Mutations in a minibinder against an Asgard glutaredoxin family protein

The starting binder, a helical protein of 84 residues, covered a surface of an Asgard group glutaredoxin family protein made up of a cysteine-bearing loop, the helix following it, a basic helix and neighbouring loops. All structures and binding effects described here were computed, not measured.

Target sequence: MHENLDFVKEDGEKNPCDIQVYALSTCGFCKRGLDFLRNNKITFRYIYVDQLKPDQRMKIKRDLRDKFEERLGFPFVVIDGGDKVLVGFTENKWKVAFLEA

Starting binder sequence: HLTLADLRRRAKRLQRAVEDPAIRSALAYEFGHFIRLAEKVIRSGDPELIEKLKNLVEDFGETPIGRKNPEAVELMKSYLRQVQ

The two are predicted to dock like this:
């Protein structure tokens, strides 16, 4: 999703699914989510939505609201191109999603 | 009229009222970013920094933490209304 954006890819030892994290650089739970993926050696890509140009920030937020039934929140994680999303960081939910097959 | 000193004091009070250490830490992180940006706004009056401050508050309100802590979001909005 948003394949034209400069997502930062972080390679890990595990690649359980395609993981795109829409984060805010000012958000503590976004930091925790990114650190969870790093500490567990999971391949993912992320973008800081708050660091984009204002029009692009607004477009991304609108696109996420319109495409998914979940209420927009950060971190917003898109799994496998949109098959599943996670909104907010909850360690147990992220363990189930990314560490438990 | 909220000064930055008043904002810091009220932010600490809101943080101390939160029992969950993870939520308390997340609030401290968010307020830290808000206050540092607000300091830059006061020093420069730069309209781009004011716009960044507006966006910070809006985006915080769209996090689960911001939704669960509306008093924190409202405190930031109250200060933001003063500098606009």
């Amino acid at each position: 999703m948003h394949e034209n954006l400069d997502f930062v890819k972080e390679d890990g030892e595990k690649n359980p699914c395609d993981i795109q994290v829409y984060a805010l650089s000012t958000c503590g739970f976004c930091k925790r989510g990114l650190d969870f993926l790093r500490n567990n050696k999971i391949t993912f890509r992320y973008i800081y939505v708050d660091q984009l140009k204002p029009d692009q920030r607004m477009k991304i937020k609108r696109d996420l609201r319109d495409k998914f039934e979940e209420r927009l929140g950060f971190p917003f994680v898109v799994i496998d191109g949109g098959d599943k999303v996670l909104v907010g960081f909850t360690e147990n939910k992220w363990k189930v999603a990314f560490l438990e097959a | 009229h909220l000064t930055l000193a008043d904002l810091r004091r009220r932010a600490k009070r809101l943080q101390r009222a939160v029992e969950d250490p993870a939520i308390r830490s997340a609030l401290a992180y968010e307020f830290g970013h808000f206050i540092r940006l607000a300091e830059k706004v006061i020093r420069s009056g730069d309209p781009e920094l004011i716009e960044k401050l507006k966006n910070l508050v809006e985006d915080f309100g769209e996090t689960p933490i911001g939704r669960k802590n509306p008093e924190a979001v409202e405190l930031m909005k109250s200060y933001l209304r003063q500098v606009q």

Each variant was made from, and compared with, the baseline, meaning the best design up to that point. All mutations were in the binder.

The first variant combined isoleucine 23 to arginine, glutamate 30 to phenylalanine and arginine 67 to glutamate. Ile23 had no steady contact, Glu30 lay against target Thr26, and Arg67 hydrogen-bonded to the target's Leu72 backbone beside the like-charged Arg71. The variant was predicted to bind far more weakly. No reliable complex emerged, leaving the responsible mutation unidentified.

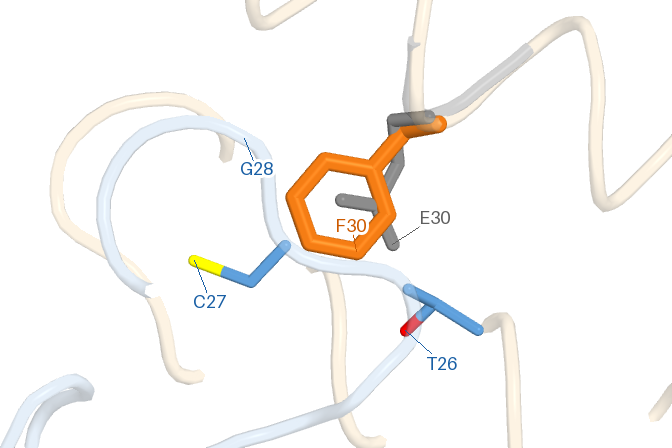
Glutamate 30 to phenylalanine near target Thr26, Cys27 and Gly28, with the old side chain gray, the new one orange and the target blue. Each close-up shows one of several predicted models, with close polar atoms joined by dashes; only those that persist from model to model count as bonds in the text.

Glutamate 58 to alanine, glutamate 62 to lysine and arginine 67 to phenylalanine came next. Glu58 had formed salt bridges with target Arg57 and Lys61, Glu62 had paired with Lys61 and Arg65, and Arg67 had bonded to Leu72. The computed verdict was a large loss. The binder could not be placed with confidence, plausibly because two acids were removed and a lysine added opposite a basic helix.

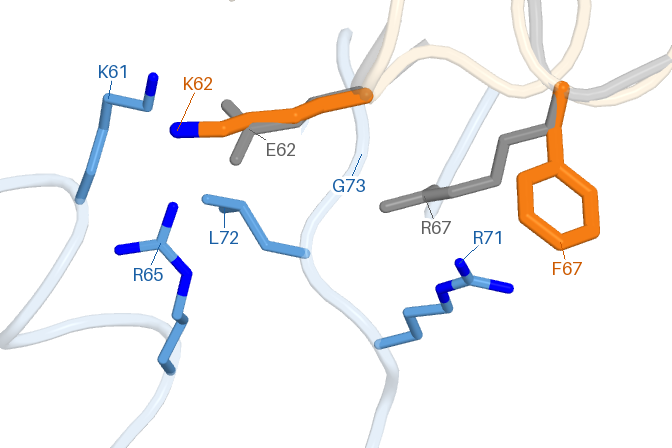
Glutamate 62 to lysine and arginine 67 to phenylalanine on the baseline pose, near target Lys61, Arg65, Arg71 and Leu72.

Leucine 56 to glutamine altered a third-helix residue resting on target Thr26. The binder ended up with much better predicted binding, and this variant became the baseline. Gln56 touched the same threonine, so the contacts did not explain the gain, although an amide may suit a hydroxyl-bearing neighbour better than leucine does.

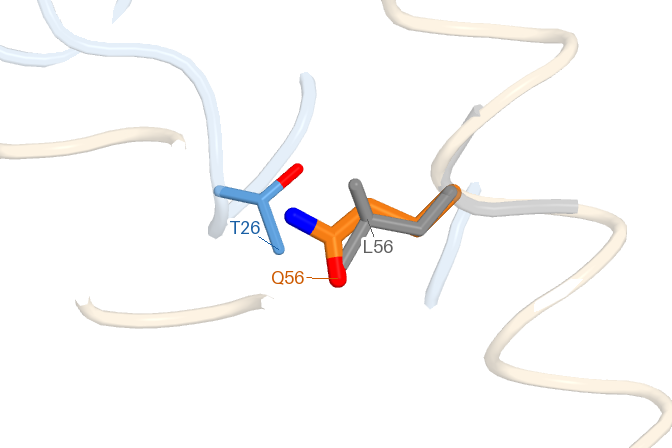
Leucine 56 to glutamine beside target Thr26.

Alanine 26 to valine enlarged a second-helix residue touching target Phe29. The modelled binder held the target far less firmly. Val26 reached Gly28 as well as Phe29, while binder Glu30 shifted from Thr26 to Cys27 and Ile23 replaced Ala22 against Phe29. The added bulk may have displaced the helix in this setting.

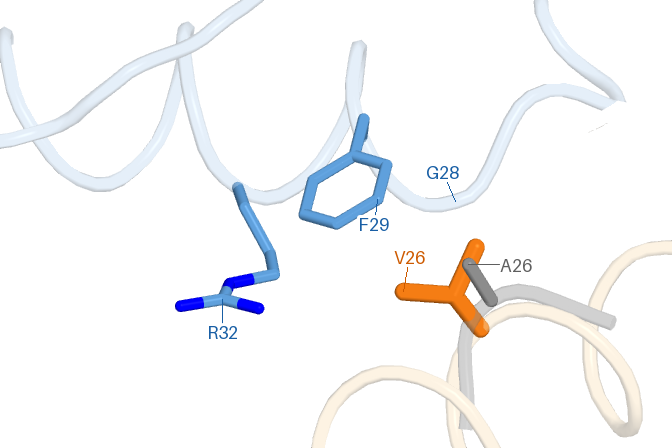
Alanine 26 to valine near target Gly28, Phe29 and Arg32.

Alanine 26 to valine was then combined with glutamate 30 to aspartate and isoleucine 65 to alanine. Ala26 and Ile65 had both touched target Phe29, and Glu30 had hydrogen-bonded to Thr26. The combination was predicted to favor binding, and all three mutations were carried forward. Val26 contacted target Gly28, Phe29 and Arg32, Asp30 met Cys27 and bonded to the Gly28 backbone, and Ala65 stayed on Phe29. Binder Glu62 also gained packing and a backbone hydrogen bond with target Phe74. Shortening one or both of the other side chains may have made room for valine.

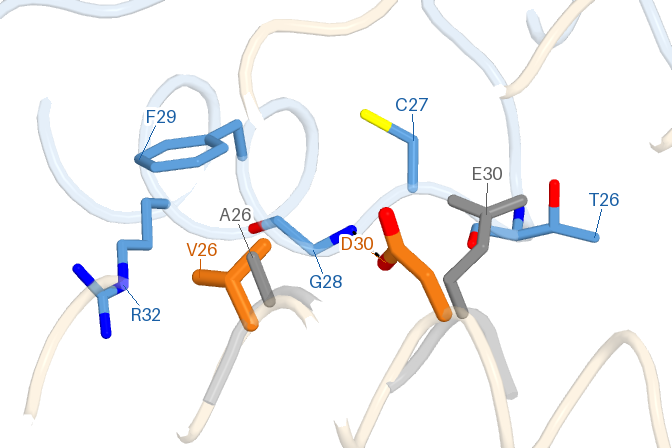
Alanine 26 to valine and glutamate 30 to aspartate beside target residues Thr26 to Phe29 and Arg32.

Another variant carried glutamate 58 to glutamine, aspartate 59 to tyrosine and proline 64 to leucine. Both acids had paired with target Arg57 and Lys61, Asp59 also touched Leu24, and Pro64 lay on Phe29. The predicted interaction lost much of the baseline's strength. No dependable pose remained, and neutralizing both acids was one likely cause.

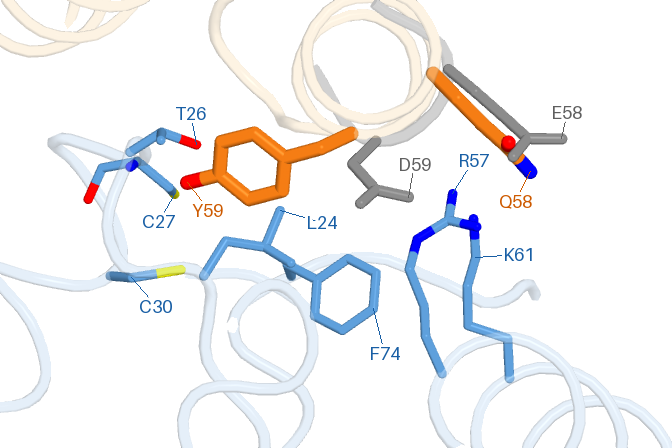
Aspartate 59 to tyrosine and glutamate 58 to glutamine on the baseline pose, near target Leu24, Arg57 and Lys61.

Valine 26 to leucine was tested with glutamate 58 to tyrosine and glutamate 62 to lysine. Val26 had touched target Gly28, Phe29 and Arg32, while the glutamates engaged the basic helix and Glu62 also met Phe74. This variant was expected to bind far more weakly. Its placement was uncertain, and either charge repulsion or crowding at position 26 could have contributed.

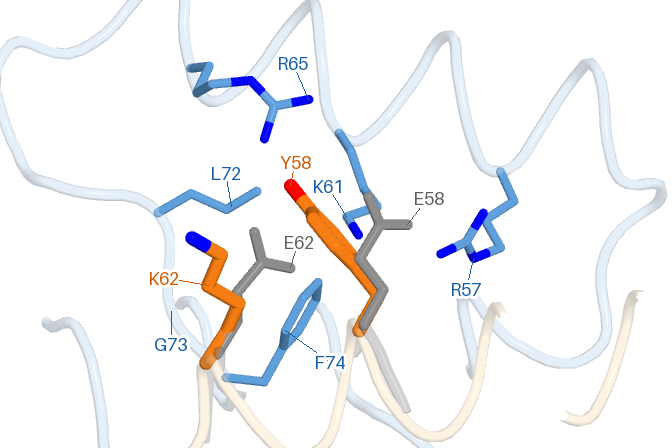
Glutamate 62 to lysine and glutamate 58 to tyrosine on the baseline pose, near target Arg57, Lys61, Arg65 and Phe74.

Aspartate 30 to tyrosine, histidine 33 to serine and glutamate 58 to aspartate followed. Asp30 had contacted target Cys27 and Gly28, His33 had touched Thr26, and Glu58 had bridged Arg57 and Lys61. The prediction was a heavy loss. No convincing complex formed, perhaps because tyrosine could not replace a compact hydrogen-bond acceptor against the backbone.

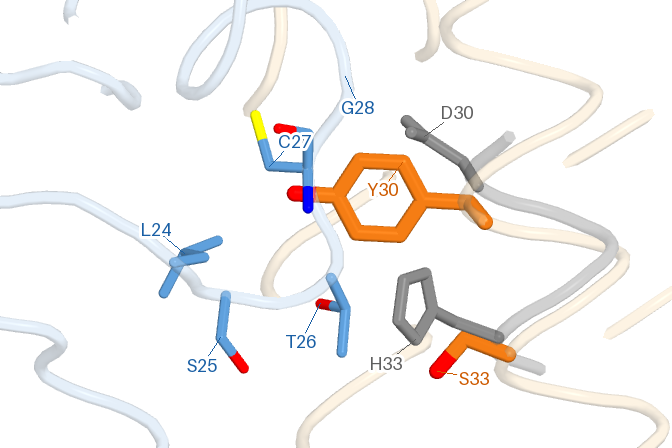
Aspartate 30 to tyrosine and histidine 33 to serine on the baseline pose, beside target residues Leu24 to Gly28.

Isoleucine 23 to methionine was combined with glutamate 62 to leucine and proline 64 to serine. Ile23 had only grazed target Phe29, Pro64 rested on it, and Glu62 engaged Lys61, Arg65 and Phe74. The binder came out with better predicted binding, and all three mutations entered the baseline. Met23 and Ser64 both packed against Phe29, and Leu62 kept the packing and backbone bond with Phe74. The salt bridges at position 62 disappeared, as did that of binder Glu58 with Arg57 and the contacts of binder Ala22 and Val26 with Arg32. Nonpolar packing on the phenylalanines may have outweighed these losses, though no mutation was isolated.

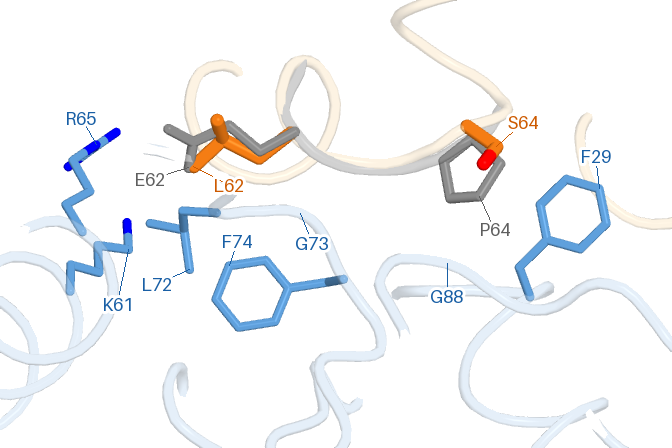
Glutamate 62 to leucine and proline 64 to serine near target Phe29, Lys61, Arg65 and Phe74.

Glutamate 74 to arginine reversed a fifth-helix charge that had no steady target contact. The modelled binder held the target about as firmly, and the baseline was retained. The arginine likewise stayed clear of the interface.

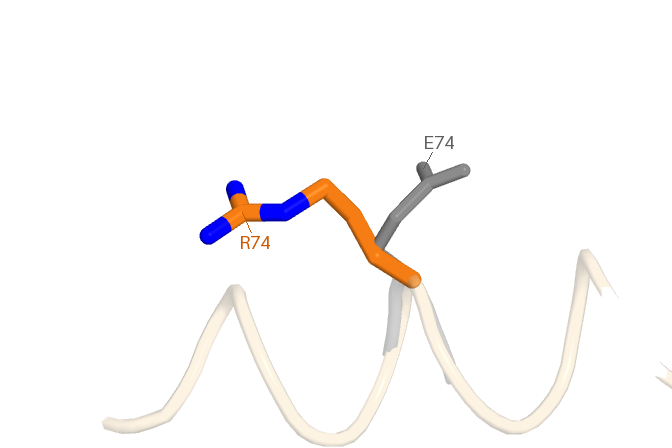
Glutamate 74 to arginine, with no target residue close enough to show.

Leucine 62 to arginine replaced the residue packed against and backbone-bonded to target Phe74. It was predicted to be strongly unfavorable for binding. The pose became unreliable, probably through repulsion by target Lys61 and Arg65, which would also fit both earlier Lys62 variants.

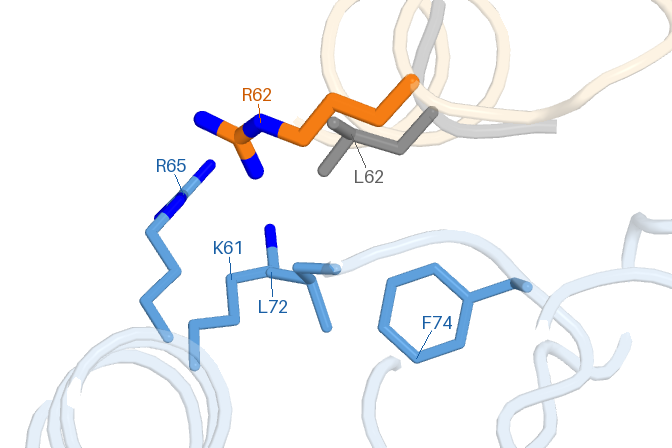
Leucine 62 to arginine on the baseline pose, near target Lys61, Arg65, Leu72 and Phe74.

Alanine 22 to glutamate was joined by aspartate 30 to phenylalanine and histidine 33 to serine. Ala22 had brushed target Arg32, while Asp30 and His33 covered Thr26 to Gly28. The computed interaction fell far below the baseline's strength. No pose was trustworthy, as in the earlier variants with an aromatic residue at position 30.

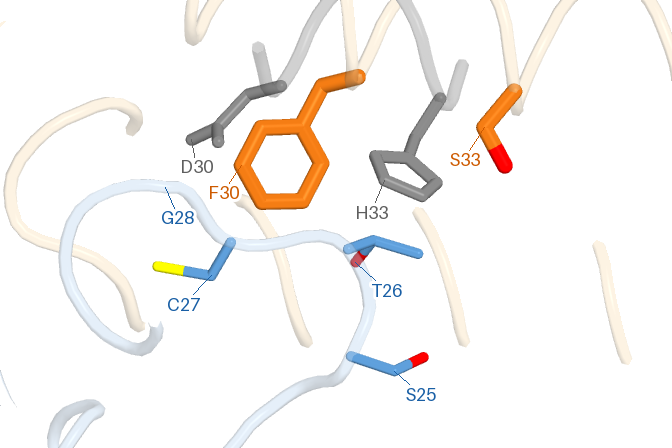
Aspartate 30 to phenylalanine and histidine 33 to serine beside target residues Ser25 to Gly28.

Alanine 22 to valine, valine 57 to threonine and lysine 68 to glutamate were tested together. Only Ala22 had touched the target, lightly, at Arg32. The variant and baseline were predicted to bind about equally, and the baseline stood. Val22 packed against Arg32, apparently adding little, and the other two residues remained out of contact.

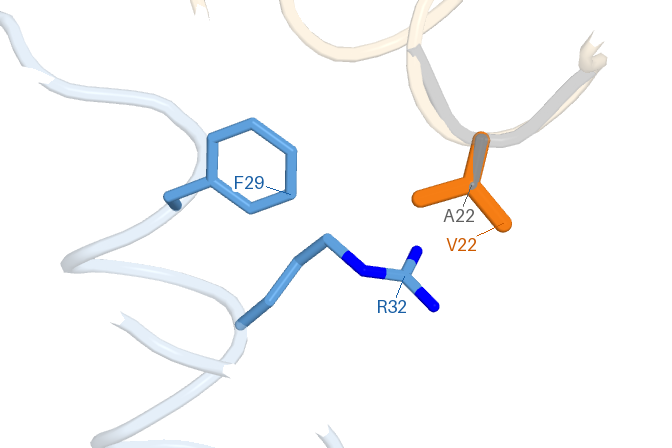
Alanine 22 to valine near target Phe29 and Arg32.

Lysine 40 to alanine shortened a second-helix residue with no lasting target contact. The computed verdict was neutral, and the mutation was not kept. Ala40 made no steady contact either.

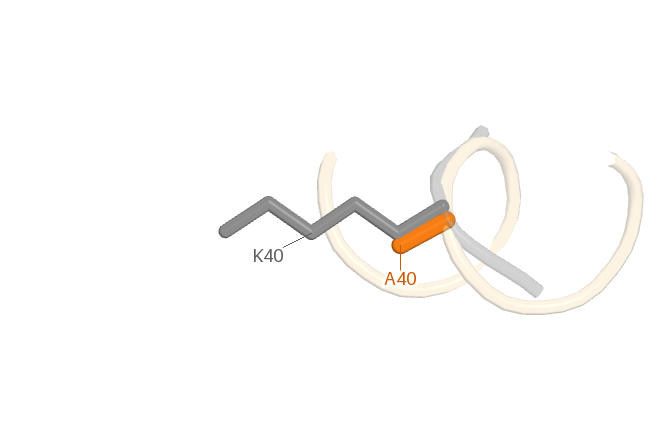
Lysine 40 to alanine, with no target residue close enough to show.

Alanine 22 to tryptophan, methionine 23 to tyrosine and arginine 67 to tryptophan replaced residues contacting target Arg32, Phe29 and the Leu72 backbone, respectively. The binder was predicted to bind about as well as before, leaving the baseline unchanged. Trp22 reached target Phe29, Arg32 and Phe89, Tyr23 lay on Phe29, and Trp67 traded the hydrogen bond for packing on Arg71 and Gly73. These positions seemed to have room for large rings, but the added contacts brought no net benefit.

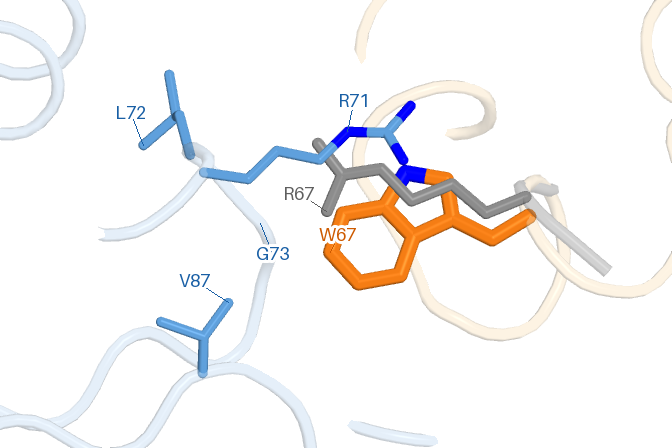
Arginine 67 to tryptophan near target Arg71, Leu72, Gly73 and Val87.

Methionine 23 to arginine accompanied aspartate 30 to phenylalanine and histidine 33 to serine. The original residues had touched target Phe29, Cys27 with Gly28, and Thr26, respectively. In the model, the binder held the target far less firmly. It had no well-defined pose, again implicating positions 30 and 33 without separating them or excluding Arg23.

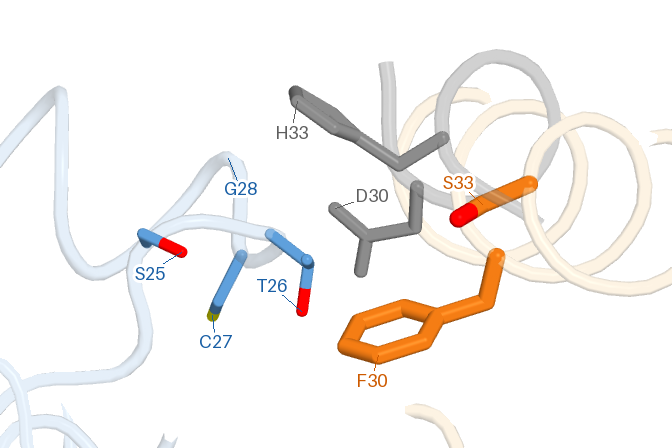
Aspartate 30 to phenylalanine and histidine 33 to serine near target Ser25, Thr26, Cys27 and Gly28.

Aspartate 59 to proline replaced a residue that touched target Leu24 and formed a salt bridge with Lys61. The mutation was computed to be highly unfavorable for binding. No credible complex remained, probably because proline both removed the charge and disturbed the third helix.

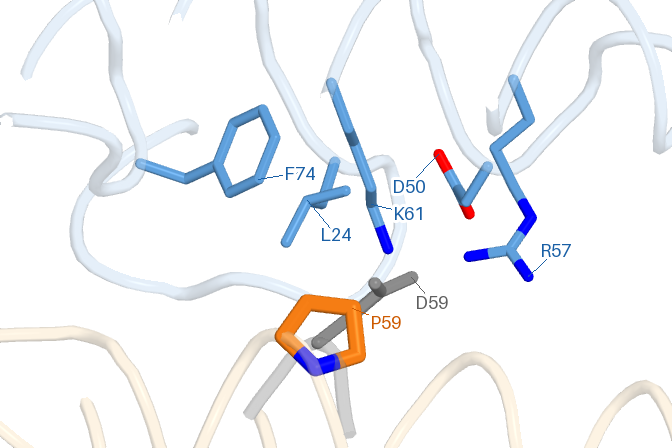
Aspartate 59 to proline on the baseline pose, near target Leu24, Arg57, Lys61 and Phe74.

The best design overall carried Met23, Val26, Asp30, Gln56, Leu62, Ser64 and Ala65. It had a confidently modelled interface and far better predicted binding than the starting binder.

Final binder sequence: HLTLADLRRRAKRLQRAVEDPAMRSVLAYDFGHFIRLAEKVIRSGDPELIEKLKNQVEDFGLTSAGRKNPEAVELMKSYLRQVQ

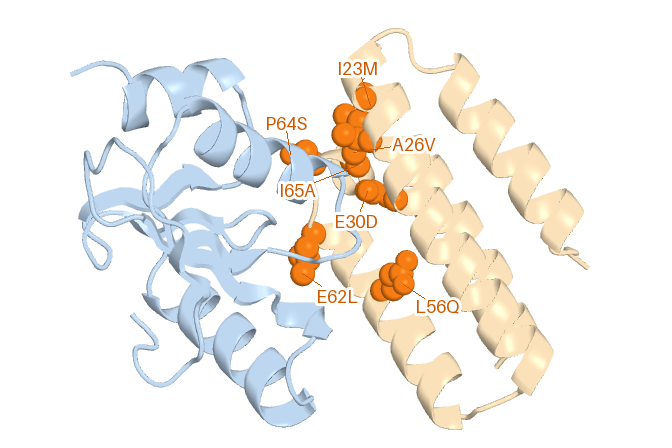
The final complex, with the target pale blue, the binder pale orange and side chains differing from the start as orange spheres.

Against target Thr26 to Gly28, the predictions favored polar Gln56 and compact Asp30, alongside the retained Tyr29 and His33. Around target Phe29 they favored binder Met23 and Val26 with small residues at 64 and 65, valine succeeding only in company with Asp30 and Ala65. Along the basic helix, the favored arrangement kept binder Asn55 bonded to Arg57 and Asp59 paired with Lys61, while nonpolar Leu62 lay against target Phe74. The predictions argued against a positive charge at binder position 62 and proline at 59. Aromatic residues at 30, serine at 33 and replacement of Glu58 were also disfavored, although these were only tested in combinations.